# Substitutions in a nanobody against a PepSY domain-containing protein

The target was a PepSY domain-containing protein from Roseobacteraceae.

Target sequence: MSKLLLSTAAVLMLAAPAFAEDMKCNVPDQTTWMSQEDLTTMYVEQGYEVKNIKIDEGCYEIYGIDANGERVEIYVDPVTGIPVDAMSEESSDS

Starting nanobody, numbered sequentially along the chain: DVQLQESGGGLVQAGGSLRLSCAASGSISRFWVMGWWRQAPGKEREFVARIYHKSKPLLADSVKGRFTISIDSAENTLALQMNRLKPEDTAVYYCFAFKFFLYWGQGTQVTVSS

Structure prediction before any mutation:
Amino acid sequence: MSKLLLSTAAVLMLAAPAFAEDMKCNVPDQTTWMSQEDLTTMYVEQGYEVKNIKIDEGCYEIYGIDANGERVEIYVDPVTGIPVDAMSEESSDS
Amino acid sequence: DVQLQESGGGLVQAGGSLRLSCAASGSISRFWVMGWWRQAPGKEREFVARIYHKSKPLLADSVKGRFTISIDSAENTLALQMNRLKPEDTAVYYCFAFKFFLYWGQGTQVTVSS
Repeated sequence: MSKLLLSTAAVLMLAAPAFAEDMKCNVPDQTTWMSQEDLTTMYVEQGYEVKNIKIDEGCYEIYGIDANGERVEIYVDPVTGIPVDAMSEESSDS
Repeated sequence: DVQLQESGGGLVQAGGSLRLSCAASGSISRFWVMGWWRQAPGKEREFVARIYHKSKPLLADSVKGRFTISIDSAENTLALQMNRLKPEDTAVYYCFAFKFFLYWGQGTQVTVSS
């Protein structure tokens, strides 16, 4: 009478999509990049003060001040404007 | 917490159209960036499209002219209209949304038969 157990392969992960986690910005064709004006606007709208934007290793690198007044340097994906760190998955500590 | 739910996937013949939707808990307009990625079996994931309200939507070269991304205010969803579908568009399509954190949906399968 014990044939109901199988339902549980215990662990399972909530599988986030499997993406390449080595998230260096690898988009050499700059015609697909968000403009620096749009990127600046995006971050200012969210409370940052943008001081400078550079291109480094295929990413935009934003230098600025966050909402707490702290200096920040943020590498962002130039196509989406999303910080590279945020594109690393959520913890999948299973 | 934020949850994204895709819908609208399915089986469609080549040349056909399909519209994907992505709903989030709460107002979809709160996110800075939203968009779609896809992954076909045995292939690496591929960027499809993203939208940021201060600029024109950006679509990958492989789908330009065939796909359109937009916010559907009446439905409070992010939409991906896919026209002139090809077998090469077969993949699991994932919605994403970003505001401080990046959130992903569970994916919806799109299969284009020739």

Every structure and binding outcome here came from computation, and none was measured.

## The binder's CDR3 and CDR2 loops

The first candidate combined F98Y and L102D in CDR3 and was predicted to impair binding. Neither it nor the starting nanobody could be placed reliably on the target, so no contact explained the result. The pair added a hydroxyl and traded a hydrophobic side chain for a charged one, but their effects could not be separated. The starting sequence remained the working design.

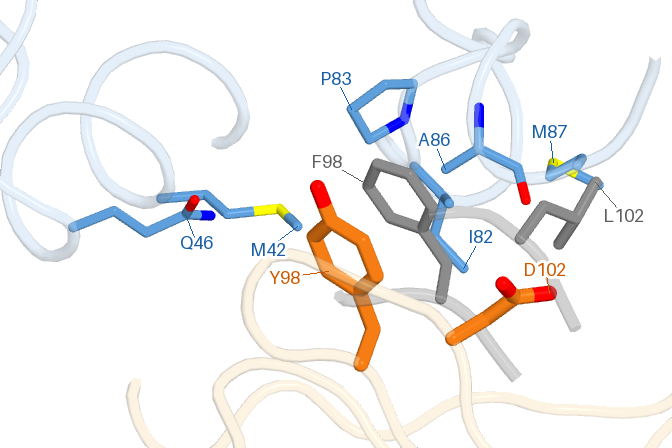
F98Y and L102D are shown with target Met42, Gln46, Ile82 and Met87, with old side chains in gray, new ones in orange and target residues in blue. Each close-up shows one of several predicted models, with close polar atoms joined by dashes; the description keeps to bonds found in a majority of the models.

S55D in CDR2, together with F100P in CDR3, was computed to be roughly neutral. Neither Asp55 nor Pro100 kept up a contact with the target in the model, and the pair was not retained.

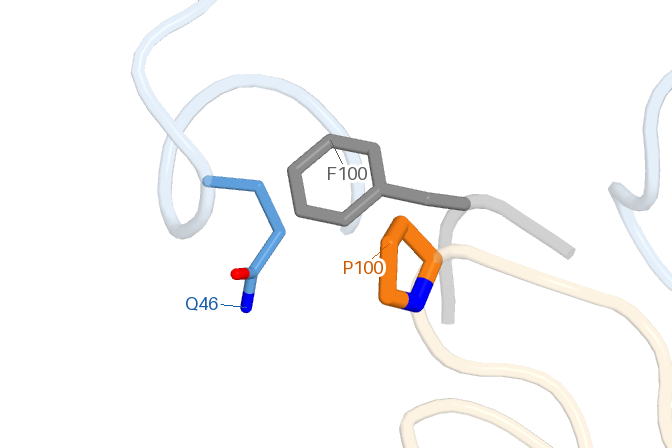
F100P is shown with target Gln46.

Two CDR2 substitutions, R50P and L58E, were expected to make little difference. Pro50 rested against target Val79, while Glu58 found no lasting partner. This nonpolar contact came with no overall gain, and the working design stayed the same.

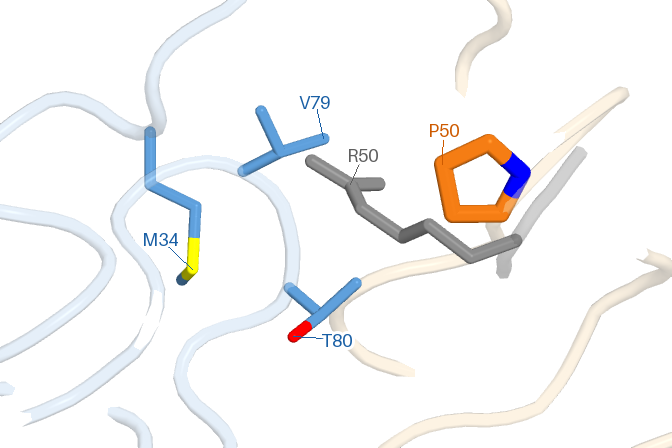
R50P is shown with target Met34, Val79 and Thr80.

Shrinking two CDR2 side chains through H53S and S55G was predicted to be harmless, though no improvement. The binder's placement was uncertain both before and after, and the substitutions were dropped.

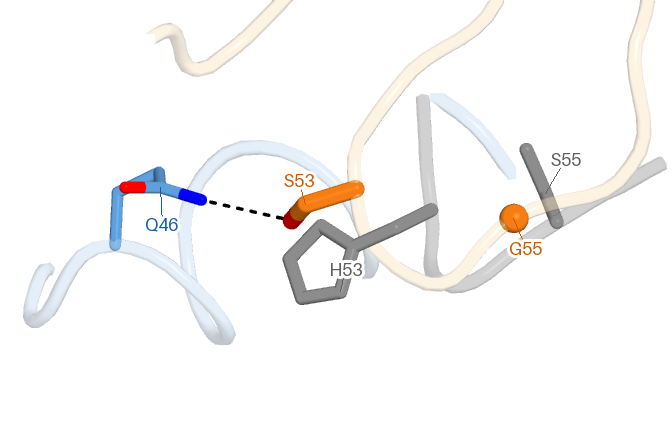
H53S and S55G are shown with target Gln46, with the old binder superimposed on the new pose.

F98M alone was computed to be unfavorable and was set aside. Methionine is hydrophobic like phenylalanine, but flexible and without a ring. The result hinted that an aromatic side chain suited this CDR3 position, although there was no dependable pose to show why.

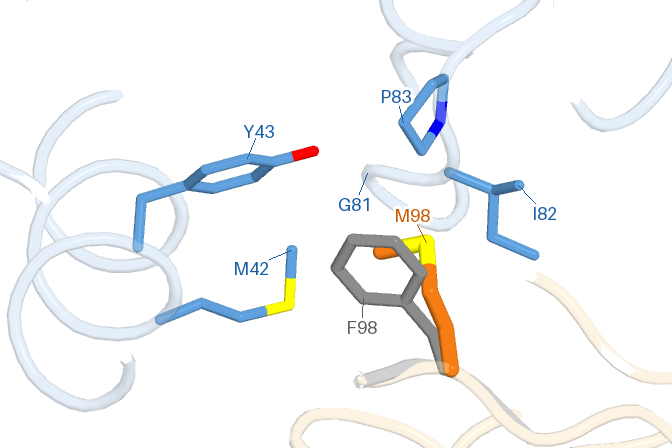
F98M is shown with target Met42, Tyr43, Ile82 and Pro83, with the old binder superimposed on the new pose.

The next candidate carried R50K and Y52H in CDR2, a combination expected to hurt binding. It kept the positive charge at position 50 and a ring at 52, but made both side chains smaller. The models were too uncertain to assign a cause, and neither change was kept.

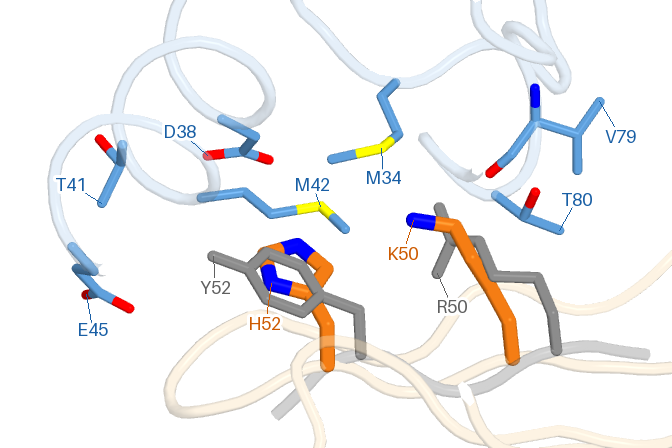
R50K and Y52H are shown with target Met34, Asp38, Met42, Val79 and Thr80.

With H53Y, predicted binding stayed about the same. The larger ring in CDR2 left the binder's position unresolved, so the working design retained His53.

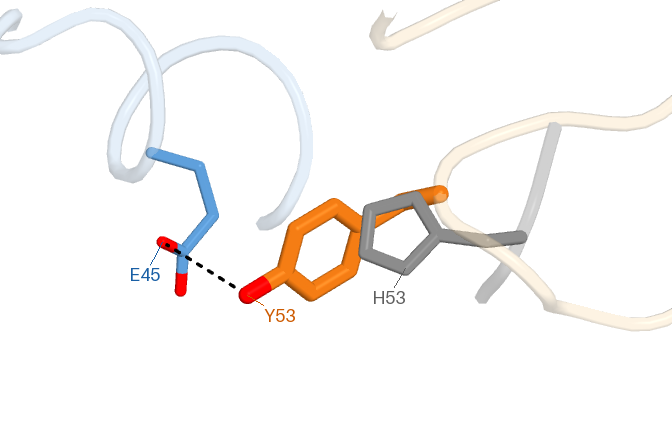
H53Y is shown with target Glu45.

Pairing Y52F in CDR2 with F98D in CDR3 was predicted to be harmful. One substitution removed a hydroxyl, and the other replaced an aromatic ring with a negative charge. Either could have been responsible, and no trustworthy contacts were available to decide. The candidate was discarded.

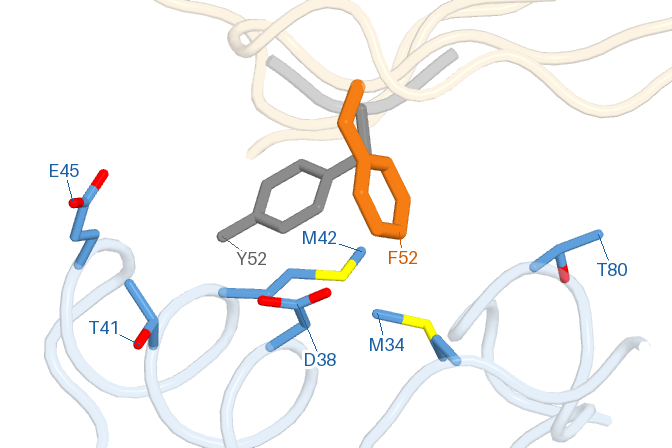
Y52F is shown with target Met34, Asp38, Met42 and Glu45.

L58V in CDR2 was predicted to improve binding greatly. The nanobody now adopted a well-defined pose, with Val58 lying against target Thr32. Valine is shorter than leucine and branches closer to the backbone, so it may have fitted more easily beside the threonine. As the only substitution it could be credited with the gain, although one small contact did not fully explain so large an effect. This candidate became the working design.

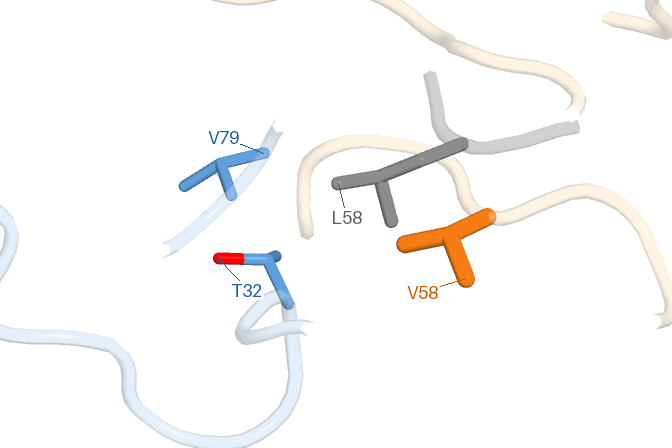
L58V is shown with target Thr32 and Val79.

## Around the target's Asp38, Met42 and Gln46

W32L in CDR1 and F98Y in CDR3, added to that design, were computed to be strongly favorable. Binder Trp32 had touched target Glu45 and Gln46, and the smaller Leu32 kept both contacts while also reaching Met42. Phe98 had sat against target Met42, Ile82 and Pro83. Tyr98 preserved that hydrophobic packing and added contact with Gln46, including a hydrogen bond. Elsewhere, the backbone of binder Phe100 gained a hydrogen bond to Gln46, while binder Ser55 lost one to target Asp38.

Tyrosine plausibly suited a site where a nonpolar patch bordered a polar amide, but the gain belonged to the pair. F98Y had also appeared in the first candidate, so that setback may have reflected L102D or the different background. Both Leu32 and Tyr98 were carried forward.

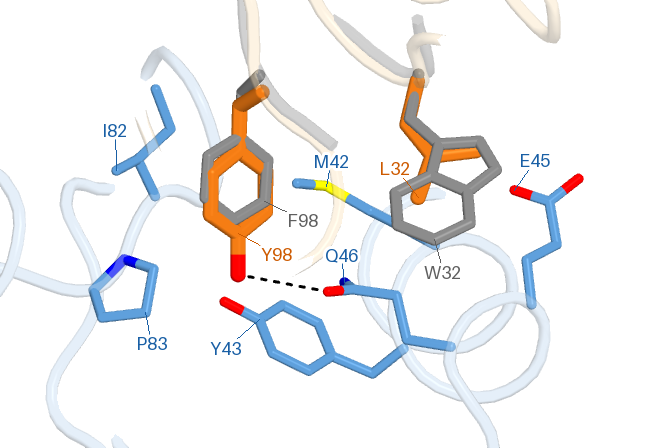
W32L and F98Y are shown with target Met42, Glu45, Gln46, Ile82 and Pro83.

L59I in CDR2 with Y98N in CDR3 was expected to hurt badly. The candidate no longer had a reliable pose and was rejected. Binder Leu59 had only grazed target Thr32, whereas Tyr98 had touched four target residues. The likelier cause was therefore Asn98, which could form hydrogen bonds but lacked the ring's reach and nonpolar surface.

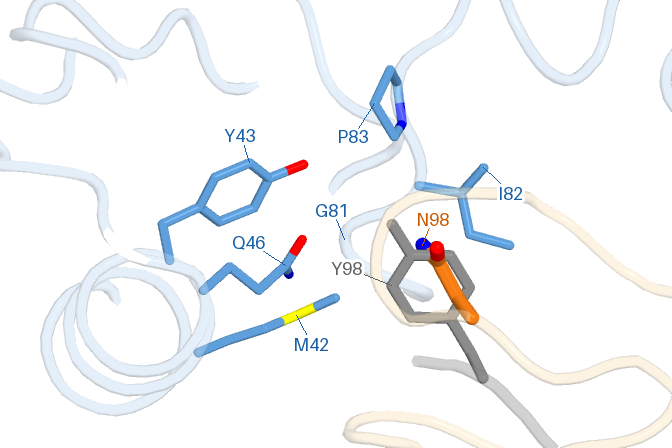
Y98N is shown with target Met42, Gln46, Ile82 and Pro83.

A candidate with M34T in CDR1 and K54N in CDR2 was predicted to be helpful. Binder position 34 had no persistent target contact as either methionine or threonine, and Asn54 gave up the contact that Lys54 had made with target Thr41.

The gains appeared at other positions. Binder Lys56 settled against target Asp38 and formed a salt bridge with it, and binder Tyr52 gained a hydrogen bond to the Asp38 backbone. Meanwhile, Tyr52 lost its hydrogen bond to target Glu45, and binder Phe96 lost contact with target Thr80. The benefit may have been indirect, arising from a shift of CDR2 toward Asp38, and could not be assigned to either substitution alone. Both entered the working design.

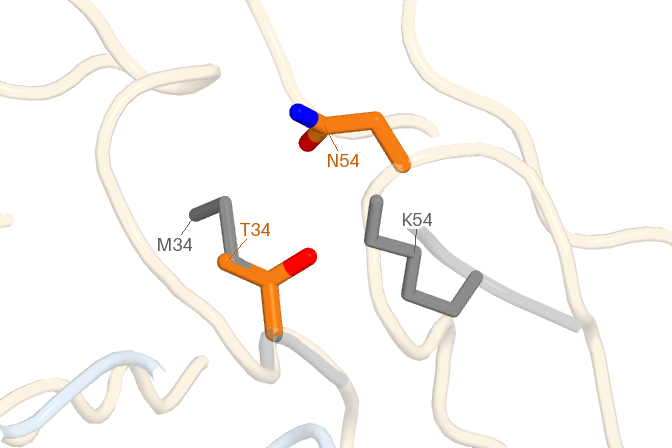
M34T and K54N are shown with the old binder superimposed on the new pose and no target residue near enough to draw.

## Binder positions 52 and 98 and their neighbors

Y52I and Y98G together were computed to be highly unfavorable. In CDR2, Tyr52 had packed against target Met34, Asp38 and Met42 and formed hydrogen bonds to the backbone of the latter two. Isoleucine offered no side-chain hydrogen bonding, and glycine at 98 removed that side chain altogether. With both rings gone from around Met42, the model found no convincing placement. The working design was unchanged.

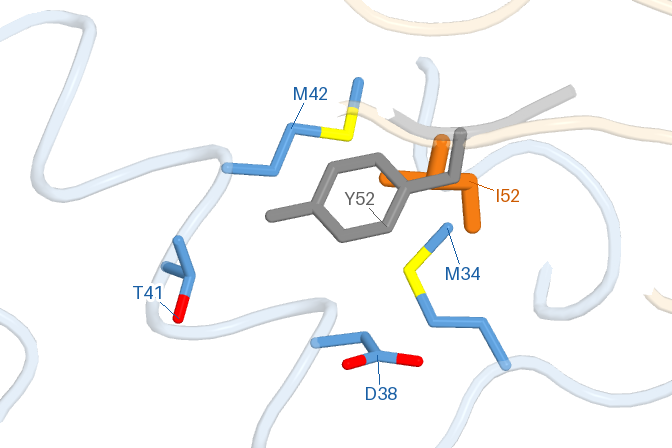
Y52I is shown with target Met34, Asp38, Thr41 and Met42.

The CDR3 pair Y98M and L102F was predicted to impair binding severely. Met98 still touched target Met42, Ile82 and Pro83 but lost both the packing and the hydrogen bond with Gln46. Phe102 met the same target residues as Leu102 had, namely Ile82, Ala86 and Met87. Binder Phe96 regained its contact with Thr80, while binder Lys56 lost its packing and salt bridge with Asp38.

Hydrophobic contact thus survived as polar interactions disappeared, suggesting that nonpolar packing alone was not enough. This agreed with the earlier F98M result, although Phe102 may have contributed. The pair was not adopted.

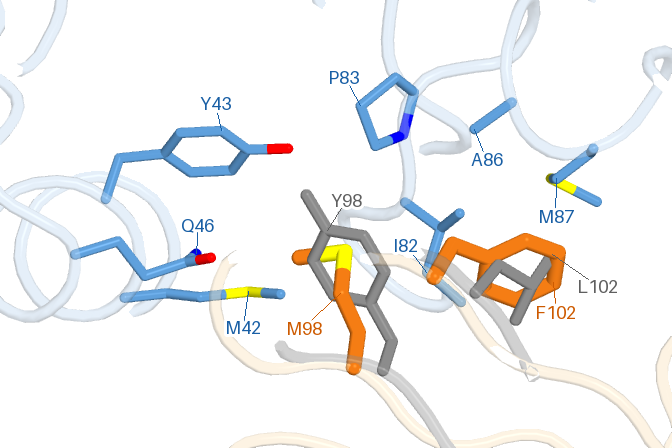
Y98M and L102F are shown with target Met42, Gln46, Ile82, Ala86 and Met87.

Y52T with H53S in CDR2 was expected to hurt binding. Of the contacts made by Tyr52, Thr52 retained only a glancing one with target Met34. His53 had lain against target Glu45 and formed a hydrogen bond with it, whereas Ser53 made no sustained contact. The packing and salt bridge between binder Lys56 and target Asp38 also vanished. Both new residues carried hydroxyls, but they were probably too short to reach the old partners, and neither was kept.

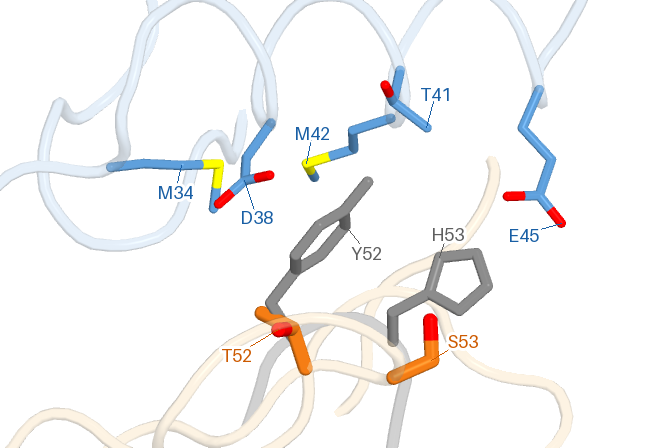
Y52T and H53S are shown with target Met34, Asp38, Met42 and Glu45.

For F100P and L102K in CDR3, the computed effect was very unfavorable. The pose became uncertain, and the candidate was dropped. Phe100 had touched target Gln46 and formed a hydrogen bond to it through the backbone, which proline could disrupt because it lacks a backbone NH and restricts the loop's shape. Lys102 put a charge where leucine had met nonpolar target Ile82, Ala86 and Met87. F100P had been part of a neutral pair earlier, but that working design had no defined interface to lose.

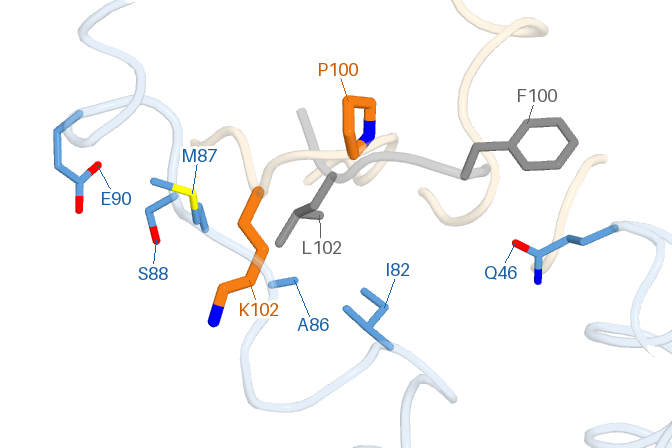
F100P and L102K are shown with target Gln46, Ile82, Ala86 and Met87.

Y98S combined with K99R in CDR3 was predicted to be very harmful. Again the binder could not be positioned with confidence. Lys99 had only brushed target Gln46, and arginine conserved its charge, so the loss of Tyr98 was the more plausible cause. Serine kept a hydroxyl but had no ring to carry it toward Gln46 or to cover the hydrophobic patch. The working design stood.

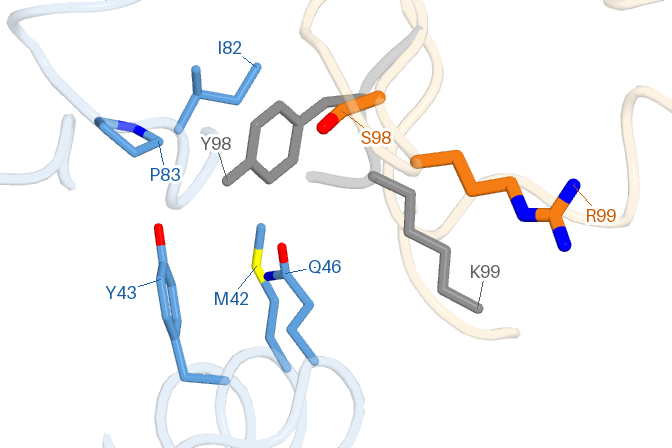
Y98S and K99R are shown with target Met42, Gln46, Ile82 and Pro83, with the variant superimposed on the earlier design's pose.

## The interface as a whole

The best design carried W32L, M34T, K54N, L58V and F98Y. It had a confidently modelled interface and was predicted to bind far better than the starting nanobody.

Final sequence: DVQLQESGGGLVQAGGSLRLSCAASGSISRFLVTGWWRQAPGKEREFVARIYHNSKPVLADSVKGRFTISIDSAENTLALQMNRLKPEDTAVYYCFAYKFFLYWGQGTQVTVSS

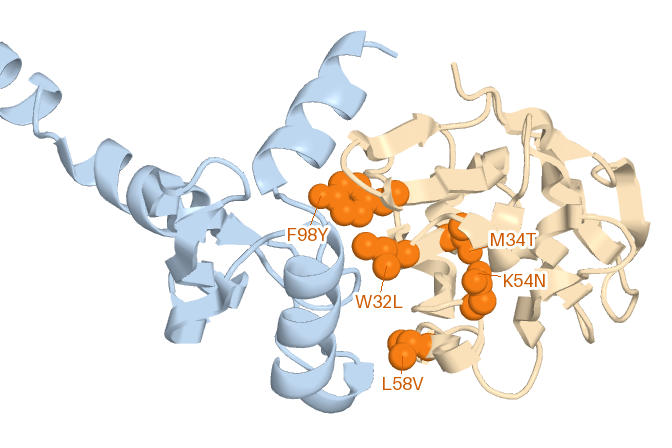
The whole final complex is shown with the target in pale blue, the binder in pale orange and the side chains that differ from the start as orange spheres.

The predictions favored a binder that covered the target's nonpolar surface and made polar contacts along its edge. Tyrosines at binder positions 52 and 98 did both, packing against target Met42 while forming hydrogen bonds to the target backbone and to Gln46, respectively. In CDR2, the favored design had a compact valine at 58 against target Thr32, a positive lysine at 56 for Asp38, and a hydrogen-bonding histidine at 53 for Glu45. Binder Leu32 and Phe100 flanked target Gln46, and nonpolar Leu102 covered Ile82, Ala86 and Met87.

Other binder residues supported this core. Val33, Phe47 and Arg50 met the target's Val79–Thr80 loop, and Phe96 touched Ile82. From the framework, Trp37 lay against target Met87, Trp104 against Glu90, and Arg45 formed a salt bridge with Glu90. Binder Asp61 remained near the like-charged target Asp29, a possible repulsion that was never tested.

The predictions argued against replacing either central tyrosine with a small or nonaromatic residue, placing a charge at 102, or putting proline at 100 once its backbone engaged Gln46. Most of that evidence came from paired substitutions, so the preferences were firmer for the combinations than for any one residue.